Nanobody variants against a putative quinol monooxygenase

A glutamate on a helix, flanked by leucines, marks the site studied here on a putative quinol monooxygenase from Flavobacterium. The site extends across neighbouring helical residues to a strand. All structures and outcomes are computed, and no statement about binding has been tested by experiment.

Target sequence: MITVTGTFTVKKNKIEEFQTGTLELQNASLNTDKGCIEYKFHQQQDAPENFFVYEIWDEMASLELHGASQHFNKFSKLLEGNLDKELDIRIYNTI

Starting nanobody sequence: EVQLVESGGGVVQPGGSLRLSCAASGSIFSESLMAWYRQAPGKQRELVALITPKGVRLSADSVKGRFTISRVNAKDTVYLQMNSLRPEDTALYYCYMLVATDDGSDDYWGQGTLVTVSS

This is the structural model for those sequences.
């Protein structure tokens, strides 16, 4: 079982678009991706341009399949040109 | 039929650099997730880095900041730039391709290229 975290900062004029886009990705991942245990986006309280995602996957293969999915690729297009800070993704072994 | 051919492995001193290449045959490369895995003697195979079809990258913590995965879709090729190499990076490095399909996925492995880091 693996835990994945991601952080990114969006351009301030894109916050509402990313609120919608992140919820669409979250719902698609939970509903369609085999092995998706948790998938939750968050915004920083005083800086809503800062997004955080917390994910739990049963195994690495499930995460890889998610990365190849149409819904992740759609979200990836939204990232293009719209970030003030690059996406930072980290993987943890769940204890 | 997809084939993956790695190259660029070799012997290098600590602190050195290598660039691995993996050439894919087949027309589906641009829609695939590409990855590098490694296996050291007596260890399990572990993810080093991956890159999605649209260029989102993820690296293992042990190599973050030192290794960079990239892809050139026009060449059907994925690369791993390895800098600041350490003896613990010694392993057989494998190219991996994953393609989502309607019913699941197809995956493909290369034969591996050996990287040895020793003084």
């Amino acid at each position: 079982m693996i835990t994945v975290t991601g952080t990114f900062t969006v351009k301030k004029n894109k916050i509402e678009e990313f609120q919608t886009g992140t919820l669409e990705l979250q719902n698609a991942s939970l509903n369609t991706d085999k092995g998706c245990i948790e998938y939750k986006f968050h915004q920083q309280q005083d800086a809503p341009e800062n997004f955080f995602v917390y994910e739990i996957w049963d195994e690495m293969a499930s995460l890889e399949l998610h990365g190849a999915s149409q819904h992740f690729n759609k979200f990836s297009k939204l990232l293009e040109g719209n970030l003030d800070k690059e996406l930072d993704i980290r993987i943890y072994n769940t204890i | 039929e997809v084939q993956l051919v790695e190259s660029g492995g070799g012997v290098v001193q600590p602190g050195g650099s290598l660039r691995l290449s993996c050439a894919a045959s087949g027309s589906i490369f641009s829609e695939s997730l590409m990855a590098w895995y490694r296996q050291a003697p007596g260890k399990q195979r572990e993810l080093v880095a991956l890159i999605t079809p649209k260029g989102v990258r993820l690296s293992a913590d042990s190599v973050k900041g030192r290794f960079t995965i990239s892809r050139v879709n026009a060449k059907d090729t994925v690369y791993l730039q390895m800098n600041s190499l350490r003896p613990e990076d010694t392993a057989l490095y494998y190219c991996y391709m994953l393609v989502a399909t309607d019913d699941g996925s197809d995956d493909y492995w290369g034969q591996g290229t050996l990287v040895t880091v020793s003084s």

Numbering is sequential along each chain and follows no antibody scheme. In the starting design, that glutamate, target E64, accepts a hydrogen bond from binder framework residue Y37 and lies against L33 of CDR1 and L98 of CDR3. CDR2 reaches from the target's helical residues G67 to K77 across to strand residues I89 and I91. Every replacement is in the binder, and each variant is built from and compared with the template, the best design so far.

Variant 1 combines P to T at position 53 in CDR2 with L to V at position 98 in CDR3, and is much less likely to bind, by the model. In the template, P53 rests against target A68 and N73, and L98 against target E64 and L65. The variant has no reliable placement. Lost loop rigidity or the shorter reach of valine could be responsible.

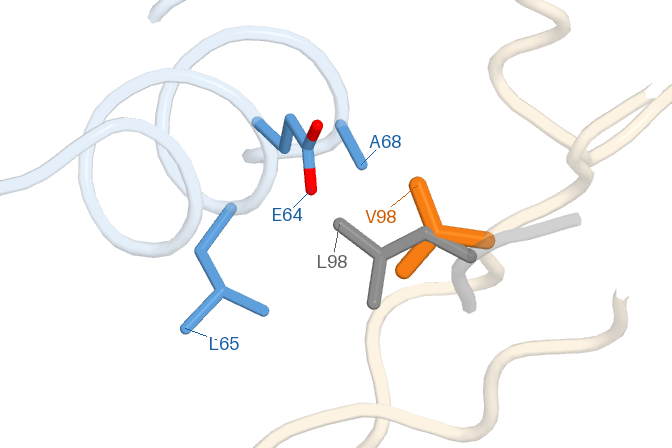
L to V at position 98 near target E64, L65 and A68, with the old side chain gray, the new one orange and target residues blue. Only one of the repeated predictions is pictured each time, with dashes for its possible hydrogen bonds; the text counts only contacts that most of the models share.

Variant 2 carries only L to R at position 98, and its predicted chance of binding falls sharply. Arginine could in principle pair with target E64, but the model finds no convincing arrangement for the complex. In this background, charge does not appear to substitute for leucine's contact with target E64 and L65.

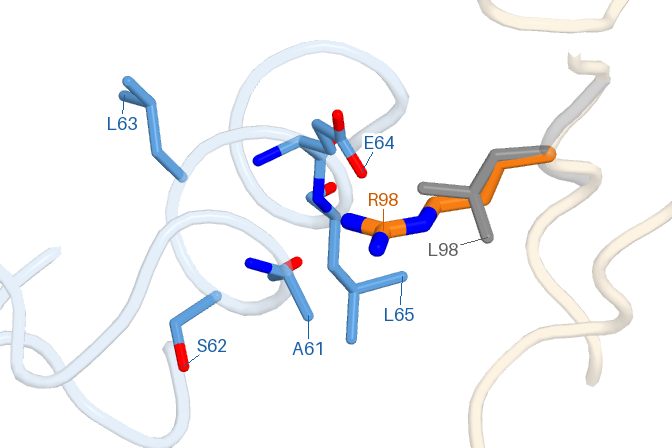
L to R at position 98, overlaid on the template pose, with target A61 to L65.

Variant 3 has L to M at position 33, P to G at position 53 and S to P at position 105 in CDR3. The model rates it far less likely to bind. L33 normally meets target E64 and G67, P53 meets A68 and N73, and S105 grazes L65. Removing one proline and adding another may reshape both loops, but the placement is too uncertain to assign a cause.

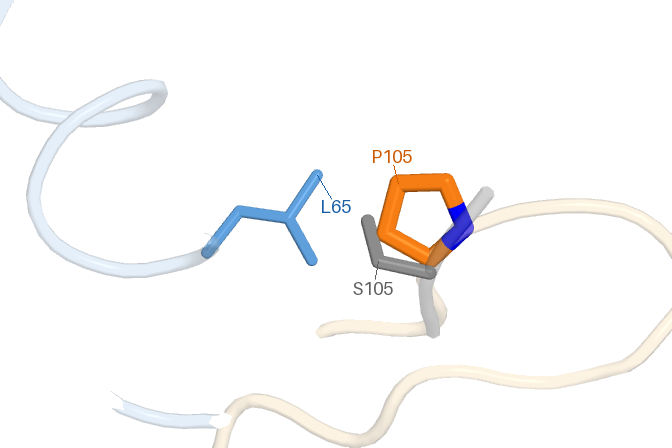
S to P at position 105, overlaid on the template pose, beside target L65.

Variant 4, with K to R at position 54 in CDR2, is more likely to bind, by the model. The lysine lies along target N73, S76 and K77, with its charge close to the like charge of K77. Arginine keeps these contacts and forms a salt bridge with target E80, plausibly because its longer side chain carries the charge to the acid. This variant becomes the template.

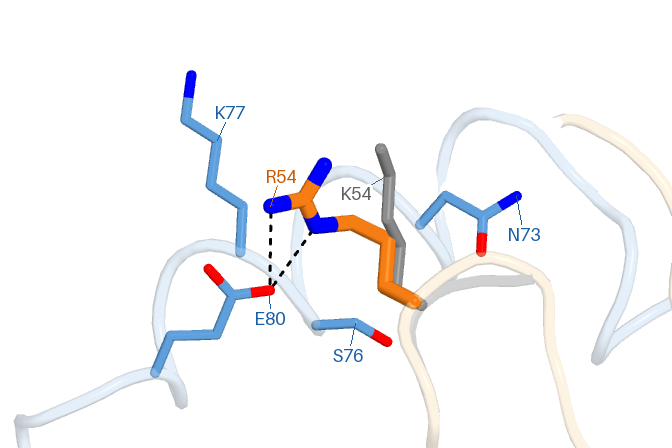
K to R at position 54, with target N73, S76, K77 and E80.

Variant 5 introduces V to Y at position 56 in CDR2, L to F at position 98 and S to A at position 105. Binding becomes much less likely in the model. V56 sits against target F72 and L98 against E64 and L65, while S105 only skims L65. The aromatic rings may be too bulky for these places, although no dependable pose is available to show it.

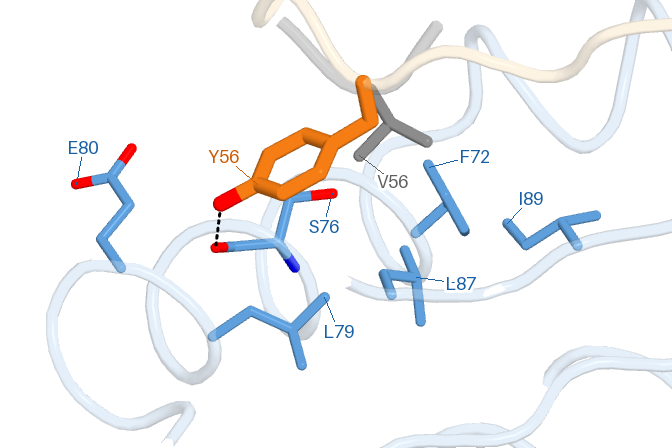
V to Y at position 56, with target F72, S76, L79, E80, L87 and I89.

Variant 6 has L to H at position 50 in CDR2, V to I at position 56 and G to R at position 104 in CDR3, and is predicted to be less likely to bind. Histidine, like leucine, only brushes target E64. Isoleucine keeps target F72 and adds L87, and binder L98 gains target A68. R104 finds no lasting partner, whereas glycine lightly touched target L65. The added hydrophobic contact brings no net benefit, and the contacts do not clearly explain the decline.

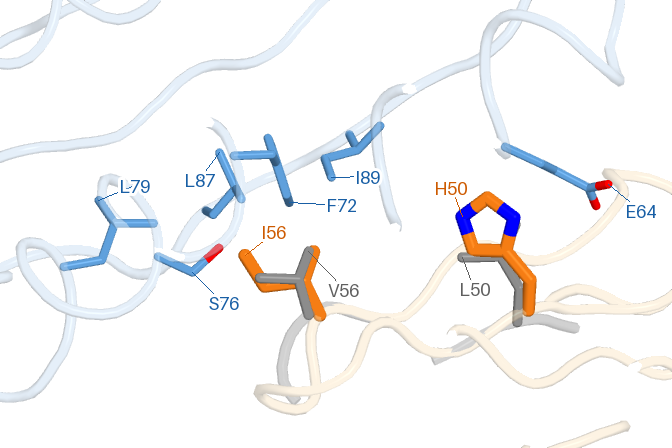
V to I at position 56 and L to H at position 50, with target E64, F72, L87 and I89.

Variant 7 pairs L to R at position 98 with S to D at position 105. By the model, it is less likely to bind. R98 keeps leucine's contacts with target E64 and L65, adds A61 and forms a salt bridge with E64. D105 settles more closely against target L65, binder P53 contacts target A68, and binder Y96 in CDR3 hydrogen bonds to E64. These gains do not account for the outcome, though an acid beside a hydrophobic residue may carry a cost.

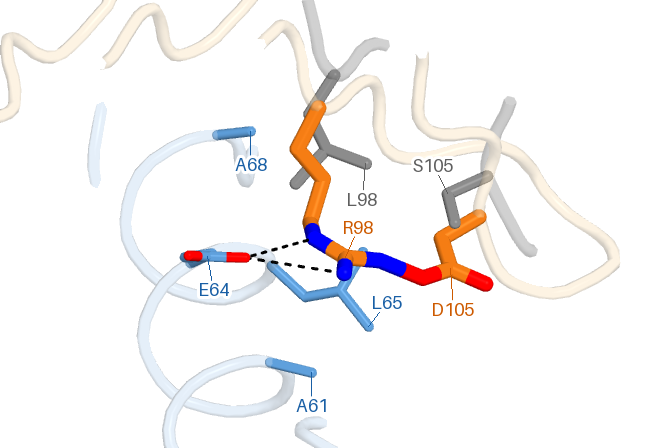
L to R at position 98 and S to D at position 105, with target A61, E64, L65 and A68.

Variant 8 carries only R to I at position 54, and the model finds it far less likely to bind. Isoleucine still lies against target N73, S76 and K77 but cannot form the salt bridge with E80. Together with variant 4, this suggests that the position needs a positive charge that reaches E80, beyond simply covering the helix.

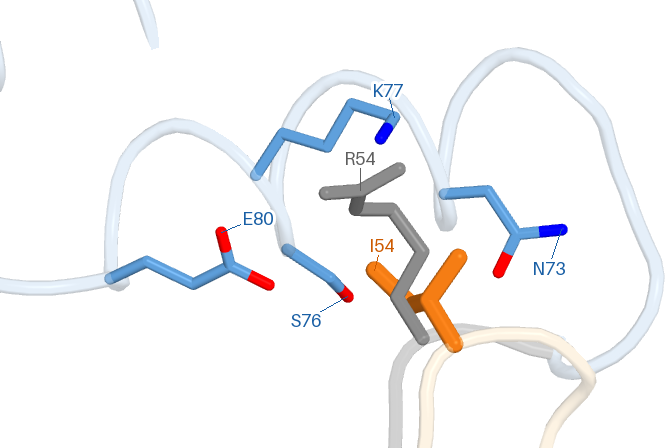
R to I at position 54, with target N73, S76, K77 and E80.

Variant 9 combines L to T at position 33, L to Y at position 58 in CDR2 and S to L at position 105. Its modelled likelihood of binding drops steeply. In the template, L33 covers target E64, G67 and A68, L58 covers I89 and I91, and S105 is at the edge of L65. The smaller, polar threonine may cover the helix poorly, but the variant cannot be placed with confidence and the replacements cannot be separated.

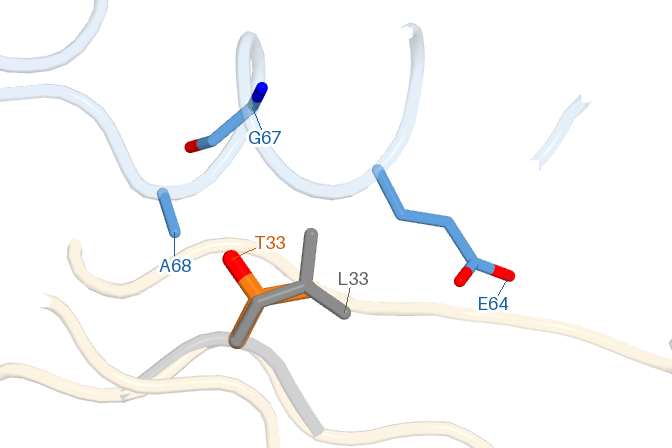
L to T at position 33, overlaid on the template pose, with target E64, G67 and A68.

With R to W at position 54, Y to W at position 96 and G to D at position 104, variant 10 is much less likely to bind, by the model. No reliable pose emerges. Y96 and G104 have only marginal contacts in the template, with target E64 and L65 respectively. Tryptophan cannot supply the salt bridge from R54 to target E80, a loss that fits variant 8, though the other replacements may contribute.

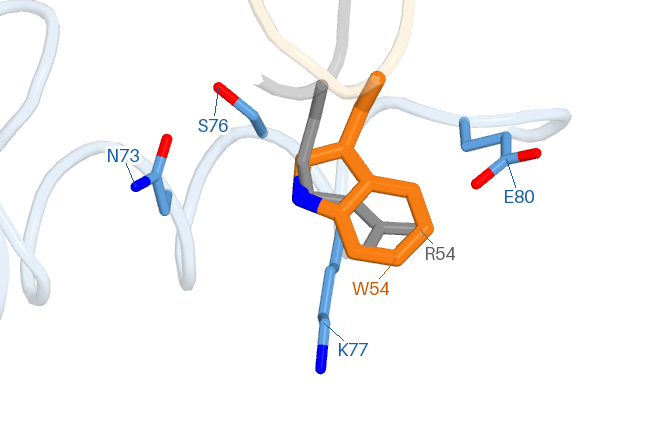
R to W at position 54, with target N73, S76, K77 and E80.

Variant 11 has L to Y at position 58, L to R at position 98 and V to S at position 99 in CDR3, and the model judges it more likely to bind. Tyrosine keeps target I89 and I91 and extends the strand contact to R90. R98 again lies along target A61, E64 and L65 and forms a salt bridge with E64. S99 grazes L65, where valine had no consistent contact.

Elsewhere in this variant, binder framework residue K64 gains a salt bridge with target D88, Y96 takes over from Y37 in hydrogen bonding to target E64, P53 shifts from target N73 to A68, and L33 loses target G67. Both Y58 and R98 appear in earlier variants that fared poorly, so the gain probably depends on the combination. All three replacements enter the template.

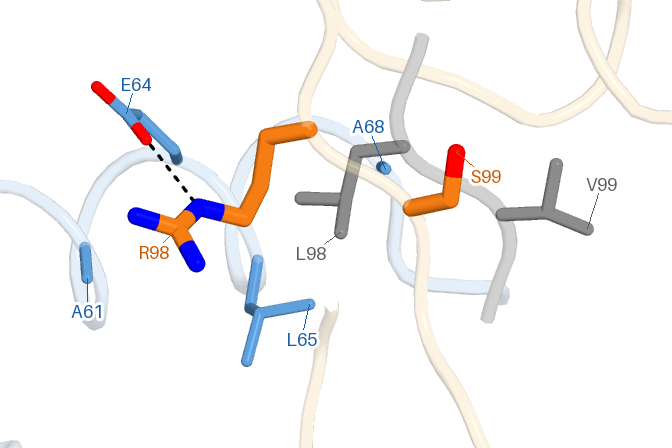
L to R at position 98 and V to S at position 99, with target A61, E64, L65 and A68.

Variant 12 introduces V to S at position 56, R to N at position 98 and G to W at position 104. Predicted binding is far less likely, and the pose is uncertain. Serine removes the hydrophobic side chain facing target F72, asparagine lacks the charge that pairs with target E64, and tryptophan adds bulk where glycine skirts target L65. Any of these could contribute.

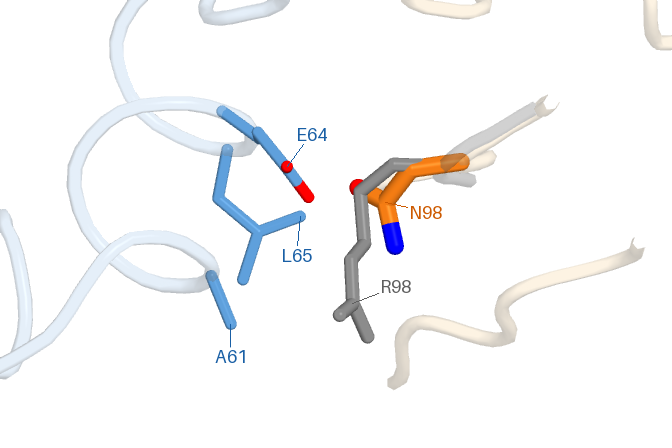
R to N at position 98, overlaid on the template pose, with target A61, E64 and L65.

Variant 13 pairs L to F at position 50 with Y to H at position 96, and is more likely to bind, by the model. Leucine only brushes target M60 and I91, whereas phenylalanine sits firmly against M60, a favorable pairing of aromatic ring and methionine. H96 gives up tyrosine's hydrogen bond to target E64 and retains only light contact. Binder Y37 recovers its own bond to E64, and L33 regains target G67. Neither replacement is tested alone, and both pass into the template.

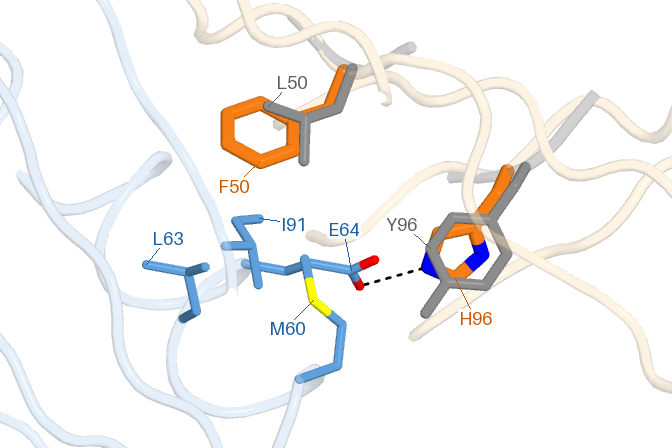
L to F at position 50 and Y to H at position 96, with target M60, L63, E64 and I91.

Variant 14, with P to A at position 53 and Y to E at position 58, is rated much less likely to bind. Alanine relaxes the loop where proline meets target A68. Glutamate replaces the ring covering target I89, R90 and I91, and although it might attract R90, it suits the isoleucines poorly. These explanations are tentative because the model cannot settle on a pose.

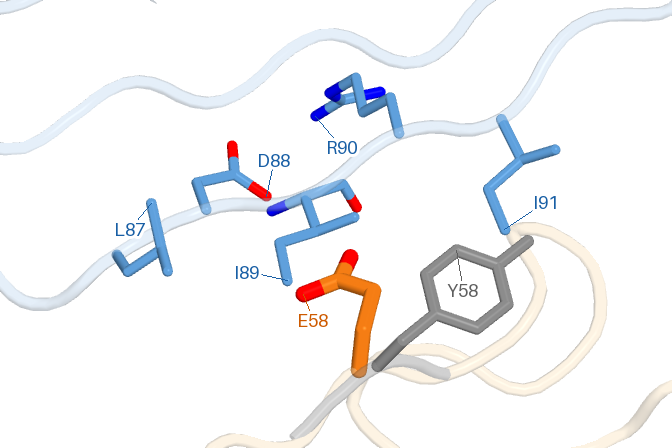
Y to E at position 58, overlaid on the template pose, with target L87 to I91.

Variant 15 combines F to W at position 50, P to Y at position 53 and H to Y at position 96. The model makes it far less likely to bind. W50 contacts target I89 in place of M60, and Y53 leaves A68 and only grazes N73. Y96 hydrogen bonds to target E64 again, and binder E31 newly meets target Q70 and N73. The pattern suggests that the larger side chains shift the binder on the site.

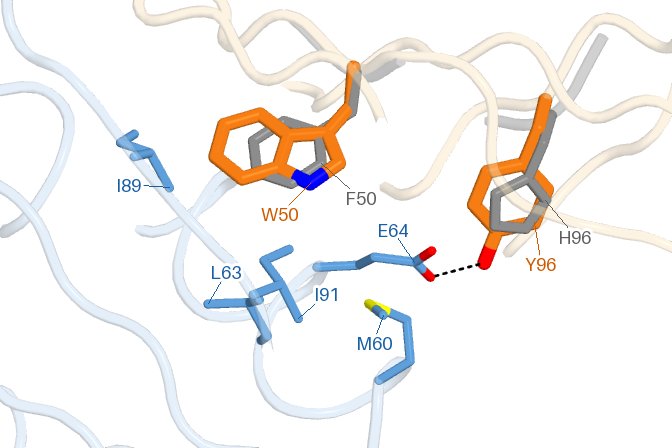
F to W at position 50 and H to Y at position 96, with target M60, L63, E64, I89 and I91.

Variant 16 carries only R to L at position 98, and its predicted chance of binding declines. Leucine keeps target E64 and L65 but loses A61 and the salt bridge, and binder F50 comes away from target M60. Arginine is therefore favored in this template, although the same residue was strongly disfavored in variant 2. Its value appears to depend on the surrounding binder residues.

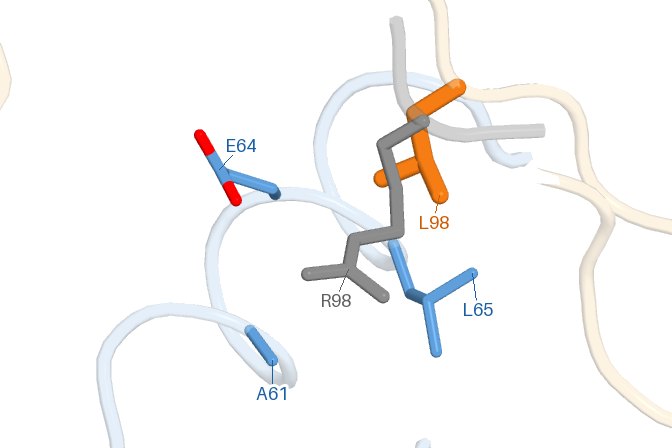
R to L at position 98, with target A61, E64 and L65.

Variant 17 has S to L at position 99 and G to P at position 104, and is about as likely to bind as the template, by the model. Both positions remain in light contact with target L65, and proline also brushes A61. Binder F50 loses target M60 and S105 loses its close contact with L65, with no evident net cost. These CDR3 positions seem peripheral, and the template is retained.

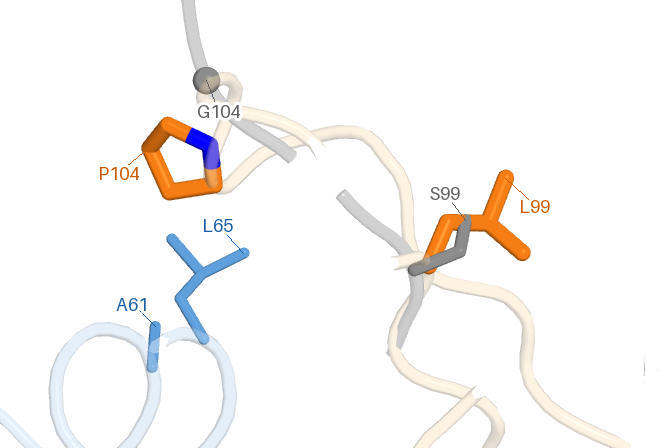
G to P at position 104 and S to L at position 99, with the template overlaid on the variant pose beside target A61 and L65.

Variant 18, with L to P at position 33, is less likely to bind in the model. Proline keeps target E64 but trades G67 for A68, and binder Y37 loses its hydrogen bond to E64. Leucine's longer side chain probably fits better over the flat patch that a glycine leaves on a helix.

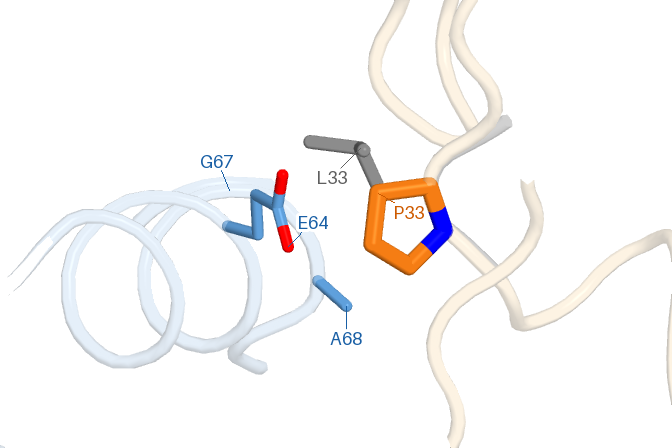
L to P at position 33, with target E64, G67 and A68.

Variant 19 carries H to R at position 96, and the modelled likelihood of binding falls greatly. Arginine turns histidine's light contact with target E64 into a salt bridge, while binder F50 loses target M60. That loss is tolerated in variant 17, so the contacts alone do not explain the result. R98 already pairs with E64 in the template, and another arginine may crowd it with positive charge.

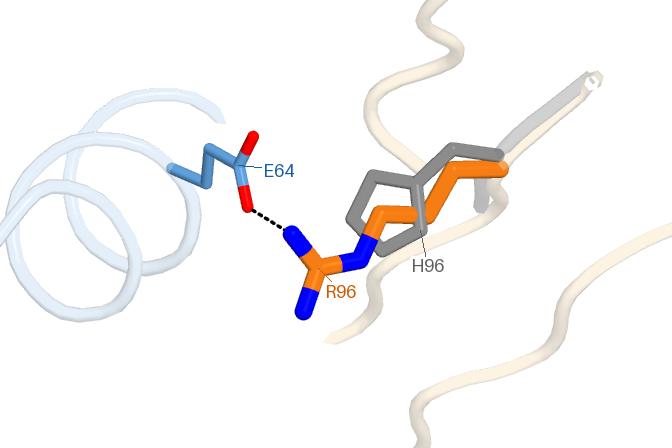
H to R at position 96, beside target E64.

The best design overall is variant 13, which the model places with confidence and rates far more likely to bind than the starting nanobody. It differs from the start by F50, R54, Y58, H96, R98 and S99.

Final nanobody sequence: EVQLVESGGGVVQPGGSLRLSCAASGSIFSESLMAWYRQAPGKQRELVAFITPRGVRYSADSVKGRFTISRVNAKDTVYLQMNSLRPEDTALYYCHMRSATDDGSDDYWGQGTLVTVSS

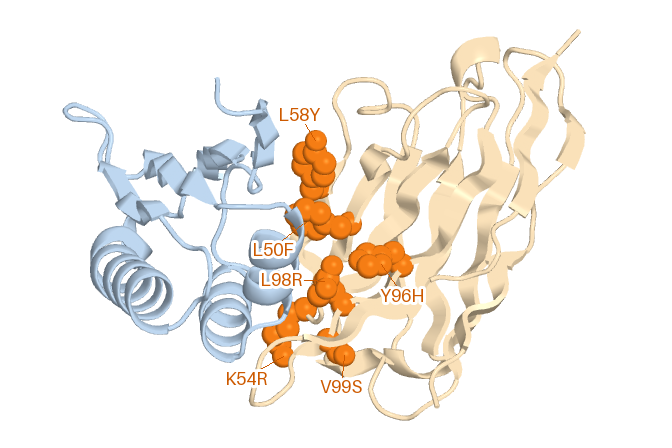
The final complex, with the target pale blue, the binder pale orange and the side chains that differ from the start as orange spheres.

The predictions favor a binder that pairs long, positive side chains with the target's glutamates and covers the nonpolar surface around them. Arginine at binder position 54, reaching target E80, has the clearest support. Arginine at position 98, paired with target E64, is favored in the final background but not in the starting one. Around E64, the preferred design also has L33 over target G67, a hydrogen bond from Y37, and histidine at position 96.

Aromatic rings at binder positions 50 and 58 cover target M60 and the I89 to I91 strand, although each is supported only in combination with other replacements. Binder L47 also meets M60, T52 and V56 meet target F72, and framework residues D61 and K64 pair with target R90 and D88. The predictions argue against an uncharged residue at position 54, proline at position 33 and an extra arginine at position 96. More tentatively, they favor keeping P53 and avoiding very bulky side chains at positions 50 and 56, while positions 99 and 104 allow some variation.